# Side chains at the interface of a minibinder and YgaC

The target was the uncharacterized protein YgaC from Escherichia coli O6:H1.

Target sequence: MYLRPDEVARVLEKVGFTVDVVTQKAYGYRRGENYVYVNREARMGRTALVIHPTLKERSSTLAEPASDIKTCDHYQQFPLYLAGERHEHYGIPHGFSSRVALERYLNGLFGEAS

Starting minibinder sequence: QFLEGLTPEELEQVGRVMPSLSESDQMTVKNIAAALAKDPRKSRNPRFRRAMRRAAAVIRRAIAQQ

The two are predicted to dock like this:
């Protein structure tokens, strides 16, 4: 059972991210130079966290992604995916089964908050 | 054309200004180039053309700031 989108958002806030935008499909969260999305469409949570594509390789050493990409027109801080038909923004989706696992992942990827 | 709306002179400056762009913008420019290399007919797609024009505007602003 995966953490739901709003649970992922609470953990992001705990580790020092602040909400930047709220849309029907996404929460955008920022901490310094780091930006992530919460996928509000992930009702069962498997794809609830979406990280920047430039982080894919380093992230894969910490957790296996849910799939290769997640596209959404609302991920405007992220690059465009132009190989498909929709030409939407994209990131790398992840799901976590506990707040501790997610917190450990975020600290590993972005460093601990001060 | 690699980026719709850039002059040949501006196209020559893309490599120089690329490091000054955000990581997302750099990746979008590279994704445009890769998509066109794979299928040149994407340059006729309206949404793809919009992405090209957006990227060209970003590059033009970066050139002006040099």
């Amino acid at each position: 059972m995966y953490l739901r989108p709003d649970e992922v958002a609470r953990v992001l806030e705990k580790v020092g991210f602040t909400v930047d935008v709220v849309t029907q499909k996404a929460y955008g969260y920022r901490r310094g130079e780091n930006y992530v999305y919460v996928n509000r469409e992930a009702r069962m949570g498997r794809t609830a966290l979406v990280i920047h594509p430039t982080l894919k390789e380093r992230s894969s050493t910490l957790a296996e992604p849910a799939s290769d990409i997640k596209t959404c027109d609302h991920y405007q801080q992220f690059p465009l995916y132009l190989a498909g038909e929709r030409h939407e923004h994209y990131g790398i989706p992840h799901g976590f089964s506990s707040r501790v696992a997610l917190e450990r992942y975020l600290n590993g990827l972005f460093g601990e908050a001060s | 054309q690699f980026l719709e709306g850039l002059t040949p002179e501006e196209l020559e400056q893309v490599g120089r200004v690329m490091p000054s762009l955000s990581e997302s913008d750099q990746m979008t420019v590279k994704n445009i180039a890769a998509a066109l290399a794979k299928d040149p007919r994407k340059s006729r797609n309206p949404r793809f053309r919009r992405a090209m024009r957006r990227a060209a505007a970003v590059i033009r602003r970066a050139i002006a700031q040099q």

The structures and effects on binding described here were computed rather than measured, and are at best reasonable guesses.

## Helices 3 and 4 beside the target's L82–H87 loop

R47D ranked about the same as the starting design, which remained the reference, meaning the best design so far and the basis of each new variant. In binder helix 4, R47 had only grazed target R86 and H87, while the aspartate rested against H87. Shortening the side chain and reversing its charge made little difference, which suggested that this design depended little on the arginine.

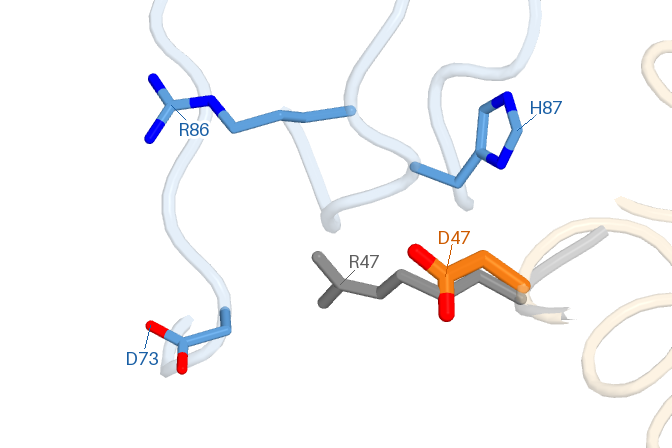
R47D near target D73, R86 and H87, with the old side chain in gray, the new one in orange and target residues in blue. Each close-up shows one of several predicted models, with close polar atoms joined by dashes; the text counts only contacts that most of the models share.

The pair K42E and N45S was inferior by the score. Binder K42, in helix 3, had hydrogen-bonded to target H87 and to the backbone of L82 and G84, whereas glutamate merely brushed G84 and H87. Binder loop position 45 stayed in faint contact with H87. Elsewhere, binder R54 gained a hydrogen bond to target H89, and binder F48 lost its packing against H87. Lysine can donate hydrogen bonds to backbone carbonyls and glutamate cannot, making K42E the likelier cause, although it was not tested alone.

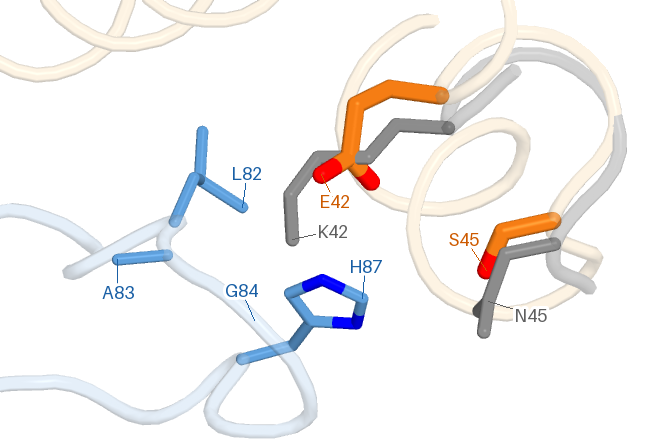
K42E and N45S with target L82, A83, G84 and H87.

K42P ranked worse than the reference. The complex could not be modelled with confidence, so there were no new contacts to read. Proline has nothing to replace the amino group that reached the target loop, and it may also have distorted helix 3.

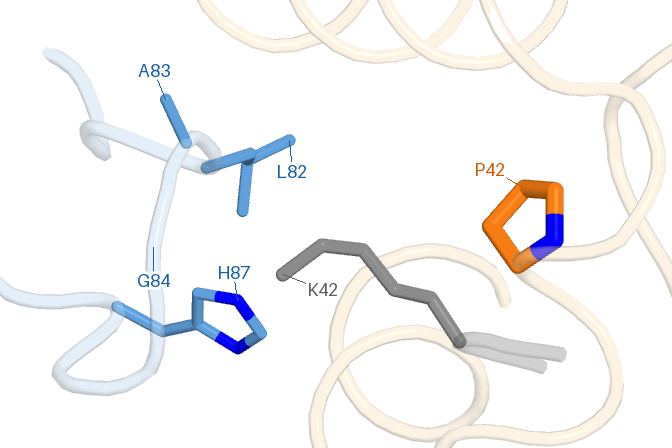
K42P with target L82, A83, G84 and H87.

## From target L80 and L82 out to binder helix 1

Together, T28M and N31F were expected to reduce affinity greatly. Binder T28 and N31, both in helix 2, had hydrogen-bonded to the backbone of target L80, and T28 had also packed against that leucine. No reliable binding arrangement emerged for the variant. Exposed backbone suits polar partners, so larger nonpolar side chains plausibly removed hydrogen bonds and added crowding, though their separate effects were unknown.

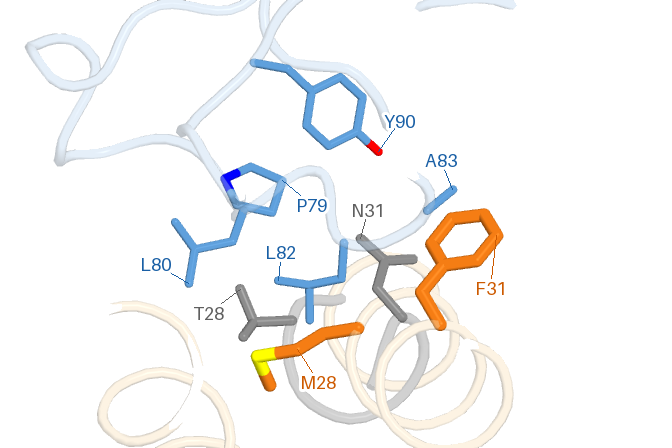
T28M and N31F with target P79, L80, L82, A83 and Y90.

A35F, farther along helix 2, ranked worse. Alanine had sat against target L82, and phenylalanine reached both L82 and A83. Binder N31 gained packing against L82, and binder R47 gained hydrogen bonds involving target E85 and H87, but binder K42 lost its bonds to the backbone of L82 and G84. The ring may have displaced the lysine from the loop, costing more than the added contacts returned.

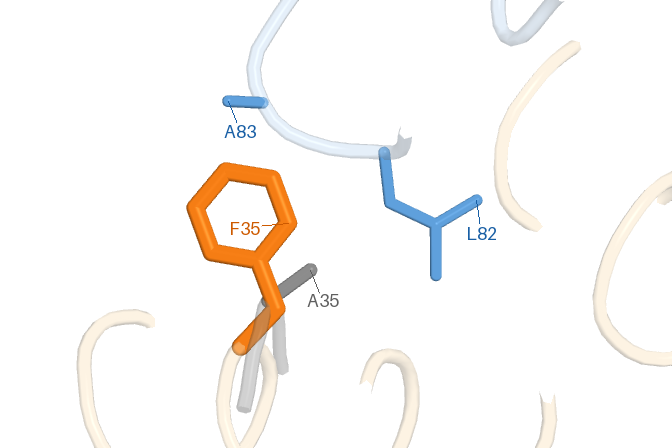
A35F beside target L82 and A83.

By the score, A51W was inferior to the reference. This helix 4 alanine had been at the edge of contact with target L80 and L82. Tryptophan packed against L80, and binder E23 gained packing against target T54. These gains did not explain the poorer result.

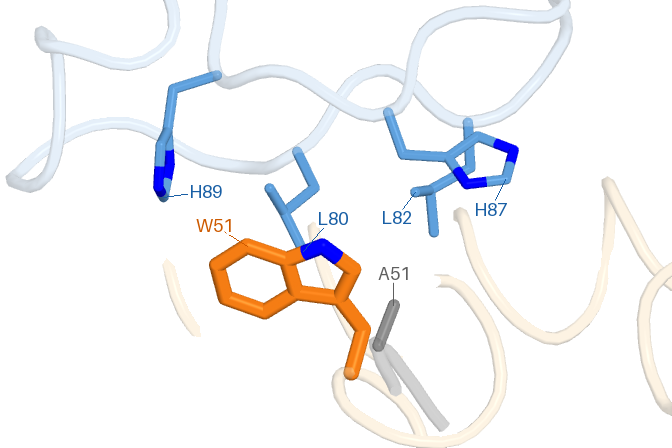
A51W with target L80, L82, H87 and H89.

N31V on its own ranked far worse, and the binder could not be placed reliably. Valine cannot supply the side-chain hydrogen bond that asparagine offered the backbone of target L80. It also branches close to the main chain, which may have been awkward where helix 2 approached the target.

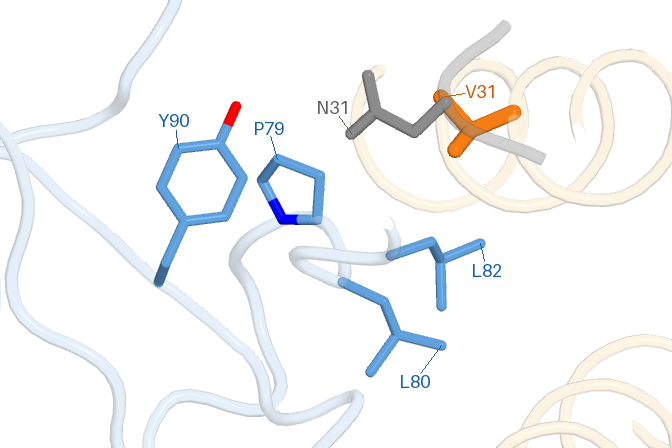
N31V with target P79, L80, L82 and Y90.

P8D left the ranking essentially unchanged and was not kept. Neither proline nor aspartate at this helix 1 position made a lasting contact with the target, consistent with a site outside the interface.

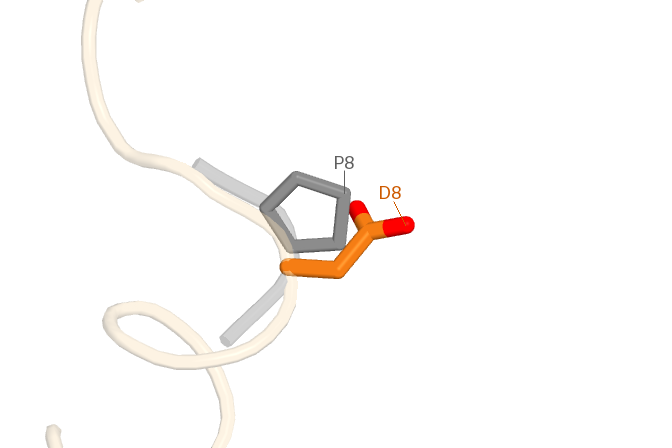
P8D, with no target residue close enough to be drawn.

## Helices 2 and 3 along the target's loops

The combination of M27V and N31G ranked far better and became the reference. Binder M27 had spread across target P53, T54 and P79, while valine kept only P79. Glycine gave up the hydrogen bond from position 31 to target L80 and just skimmed L82. The improvement therefore came despite lost contacts, perhaps because smaller residues let helix 2 settle more comfortably. If so, the trouble with N31V had more to do with shape than with the missing bond. Neither substitution was isolated, so the credit belonged to the pair.

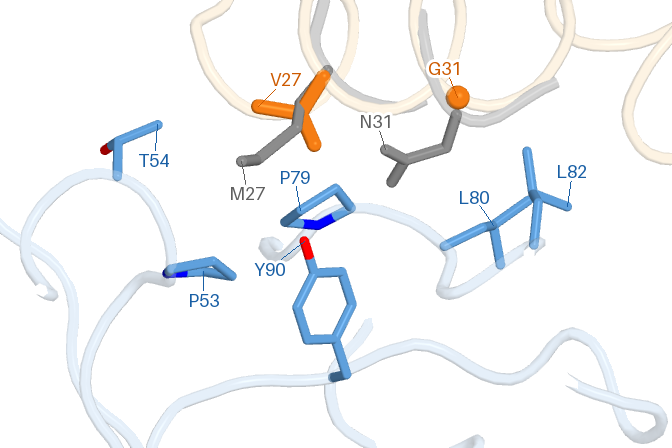
M27V and N31G with target P53, T54, P79, L80, L82 and Y90.

Against this new reference, V27Q with T28S was far inferior by the score. Binder V27 had rested on target P79, and T28 had both packed against target L80 and bonded to its backbone. The variant gave no trustworthy model of the complex. Glutamine is longer and more polar than valine, and serine keeps threonine's hydroxyl but lacks its methyl group, so either could have weakened the nonpolar fit.

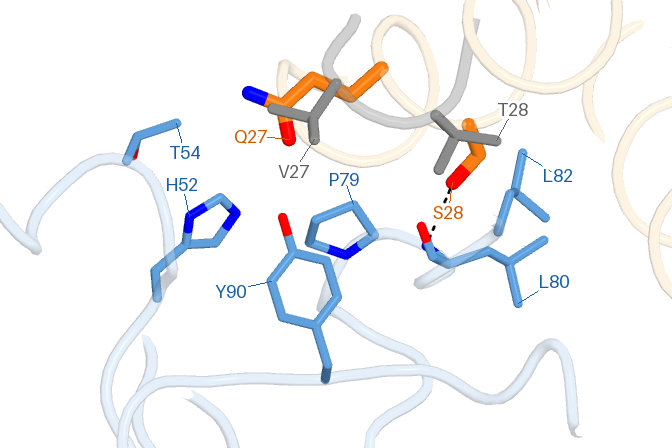
V27Q and T28S with target H52, T54, P79, L80, L82 and Y90.

A large reduction in affinity was expected from S24I. In helix 2, S24 had hydrogen-bonded to target H52 and the backbone of Q77 while nestling against F78 and P79. With isoleucine, the binder's placement became uncertain. The site appeared to need a small polar group, and isoleucine both removed the hydroxyl and added bulk.

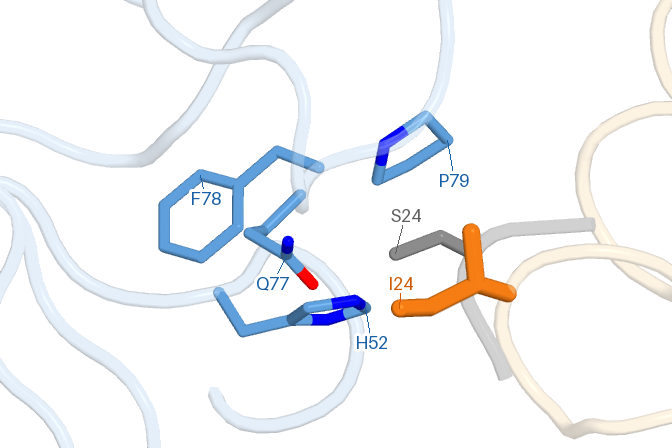
S24I with target H52, Q77, F78 and P79.

K42F ranked far worse. In the reference, the lysine still bonded to the backbone of target L82 and G84; with phenylalanine, no dependable complex was predicted. Like glutamate and proline, an aromatic ring lacks the side-chain donor that this stretch of backbone seemed to favor.

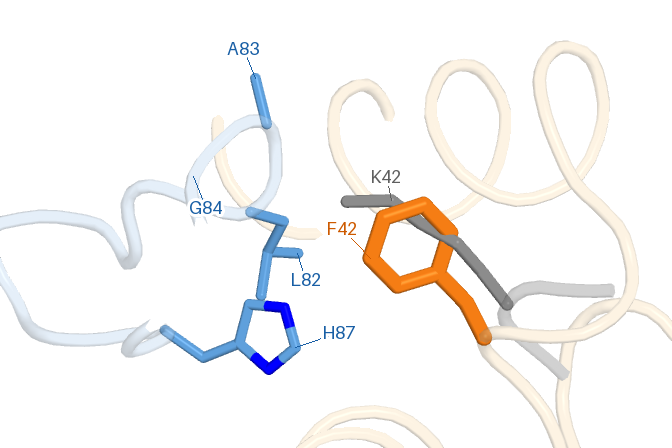
K42F with target L82, A83, G84 and H87.

Combining V27M with K42P gave a variant far inferior by the score, whose position on the target was unresolved. It replaced the compact valine on target P79 and removed the lysine that bonded to target L82 and G84. K42P had already been unfavorable alone, so the result could not show whether restoring methionine was harmful too.

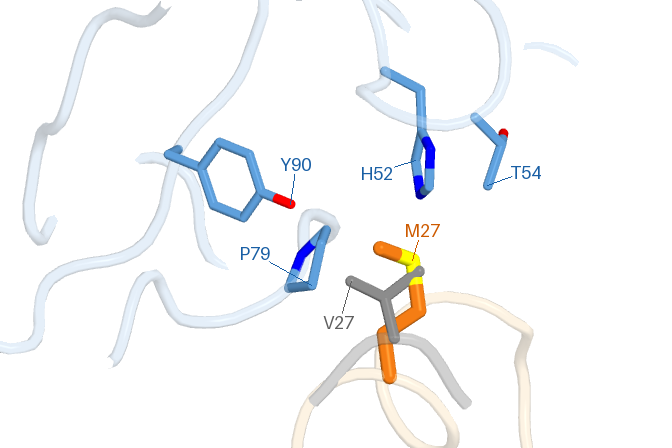
V27M with target H52, T54, P79 and Y90.

E23N with V27T was expected to reduce affinity sharply. Binder E23, in helix 2, had hydrogen-bonded to target T54, but the shorter asparagine made only glancing contact with H52 and T54. Threonine at position 27 still lay against target P79, and binder R54 gained a hydrogen bond to target H89. The cost may have come from the lost T54 bond, from putting a hydroxyl against the nonpolar proline ring, or from both.

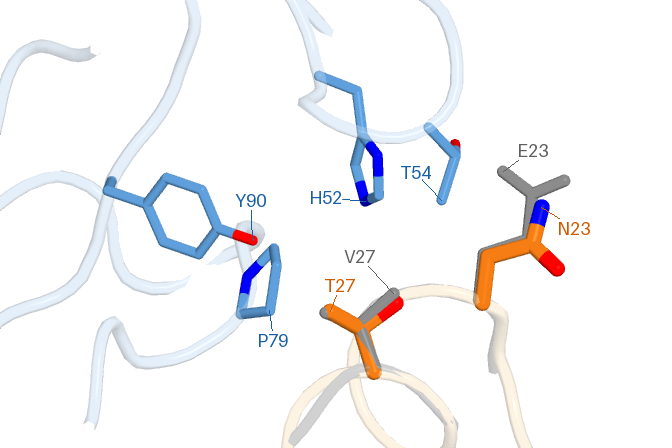
E23N and V27T with target H52, T54, P79 and Y90.

The variant carrying S24L and R54Y ranked far worse and yielded no convincing docked structure. Binder R54, in helix 4, had only lightly touched target Q76, L80 and H89, whereas S24 had held hydrogen bonds to target H52 and Q77. Given the S24I result, leucine was the stronger suspect, although tyrosine could have contributed.

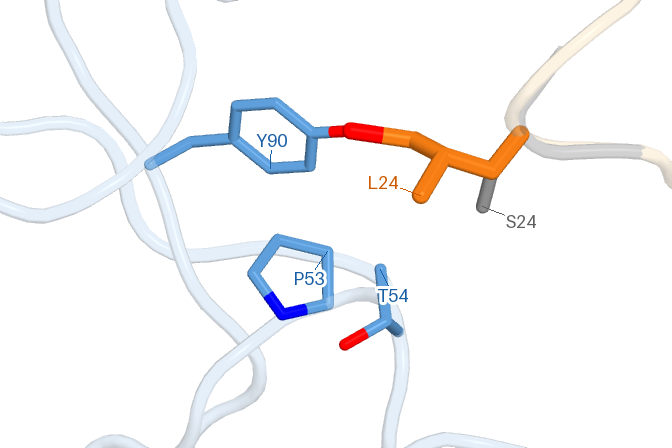
S24L, with the old binder laid onto the new pose, near target P53, T54 and Y90.

## Helices 2 and 4 in and around the contact surface

K30M was superior by the score and joined V27 and G31 in the reference. Neither lysine nor methionine at this helix 2 position kept a steady contact with the target, so the contacts offered no explanation. An effect within the binder was possible, since methionine suits helices and the substitution removed a positive charge from a strongly basic sequence.

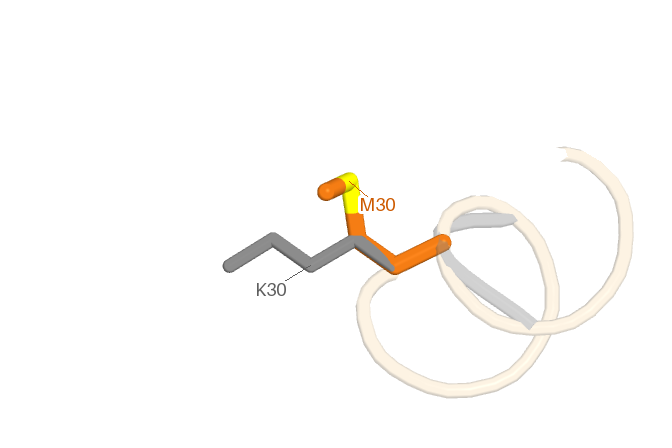
K30M, with no target residue near enough to be drawn.

Introducing S24D and T28R together made the design rank far worse, and its binding geometry could not be established. The substitutions removed the small hydroxyl residues that had bonded to target H52 and the backbone of Q77 and L80. Polarity alone was apparently insufficient: charged aspartate cannot donate a hydrogen bond as serine does, and arginine needs much more room than threonine.

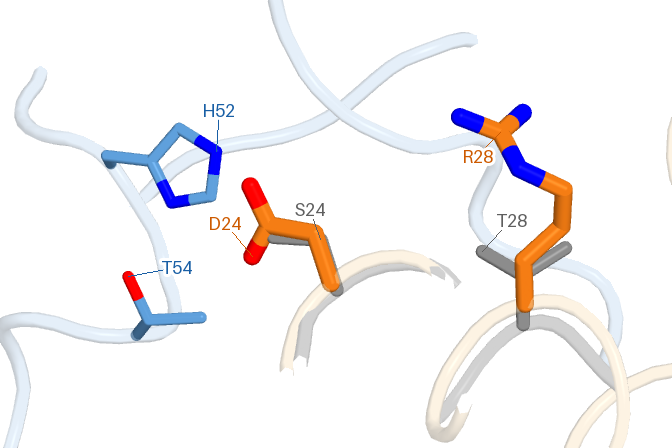
S24D and T28R, with the old binder laid onto the new pose, near target H52 and T54.

A55H was expected to enhance affinity slightly and was carried into the reference. The helix 4 alanine had made no persistent target contact, while histidine just reached target L80. That light touch may have accounted for the small gain.

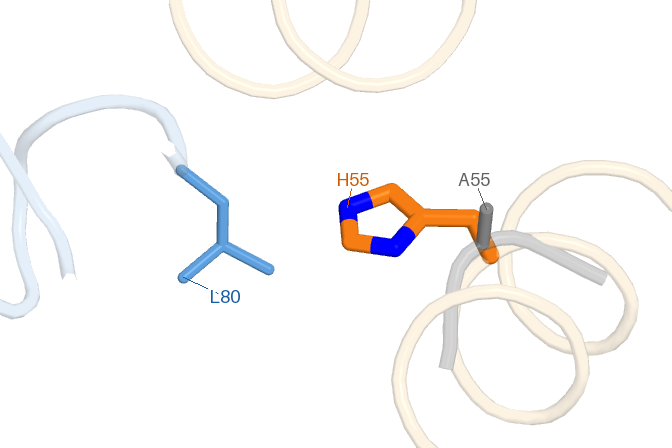
A55H beside target L80.

I32F ranked slightly worse and was not retained. Both side chains at this helix 2 position packed against target L82, but in the variant binder R47 lost its salt bridge with target D73 and its hydrogen bond to the backbone of R86. The larger ring may have shifted the neighboring helix without finding a new partner of its own.

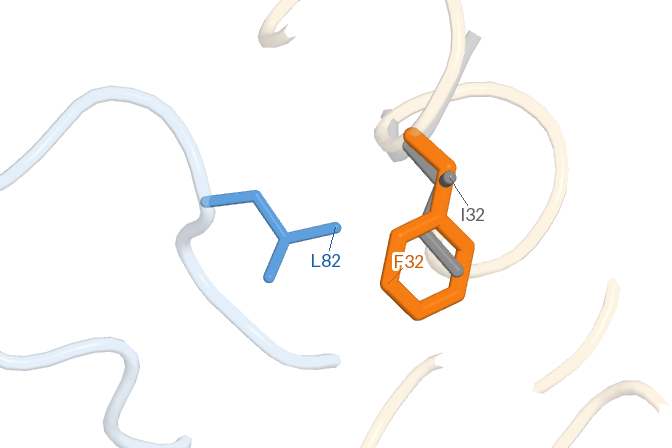
I32F beside target L82.

## The interface as a whole

The best design overall carried M27V, K30M, N31G and A55H. It ranked far better than the starting design, and its interface was predicted with confidence.

Final sequence: QFLEGLTPEELEQVGRVMPSLSESDQVTVMGIAAALAKDPRKSRNPRFRRAMRRHAAVIRRAIAQQ

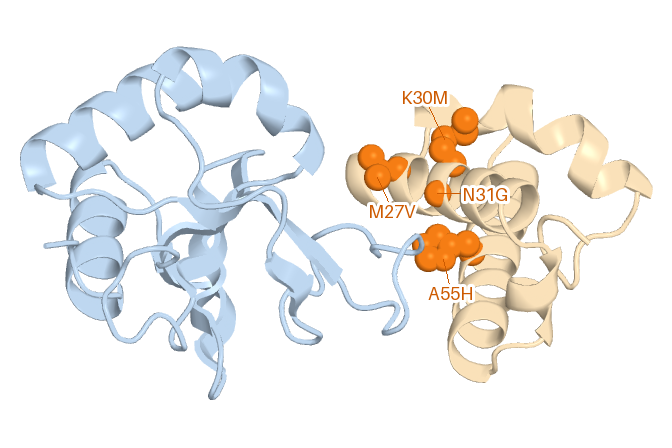
The whole final complex, with the target in pale blue, the binder in pale orange and side chains that differ from the start as orange spheres.

The predictions favored a binder with compact residues on the contacting face of helix 2. Small hydroxyl side chains suited positions 24 and 28, with S24 bonding to target H52 and the Q77 backbone, and T28 to the L80 backbone. Binder E23 added a hydrogen bond to target T54. Valine at 27, against target P79, was favored together with glycine at 31.

Around target L82, the preferred surface was nonpolar, formed by binder I32, A35 and F48. Beside it, position 42 called for a long hydrogen-bond donor, with lysine reaching target H87 and the backbone of L82 and G84. Binder R47 engaged target D73 and R86 in the final model, although it had been replaceable in the starting design. Outside the main contacts, methionine was favored at 30, and histidine slightly so at 55.

The predictions disfavored bulky nonpolar residues at binder position 24, valine at 31, and every tested replacement of K42. All variants that replaced T28 or put a polar residue at 27 also ranked far worse, though each carried a second substitution. Large aromatic side chains were unfavorable at 35 and 51, and mildly so at 32, even where they added contacts.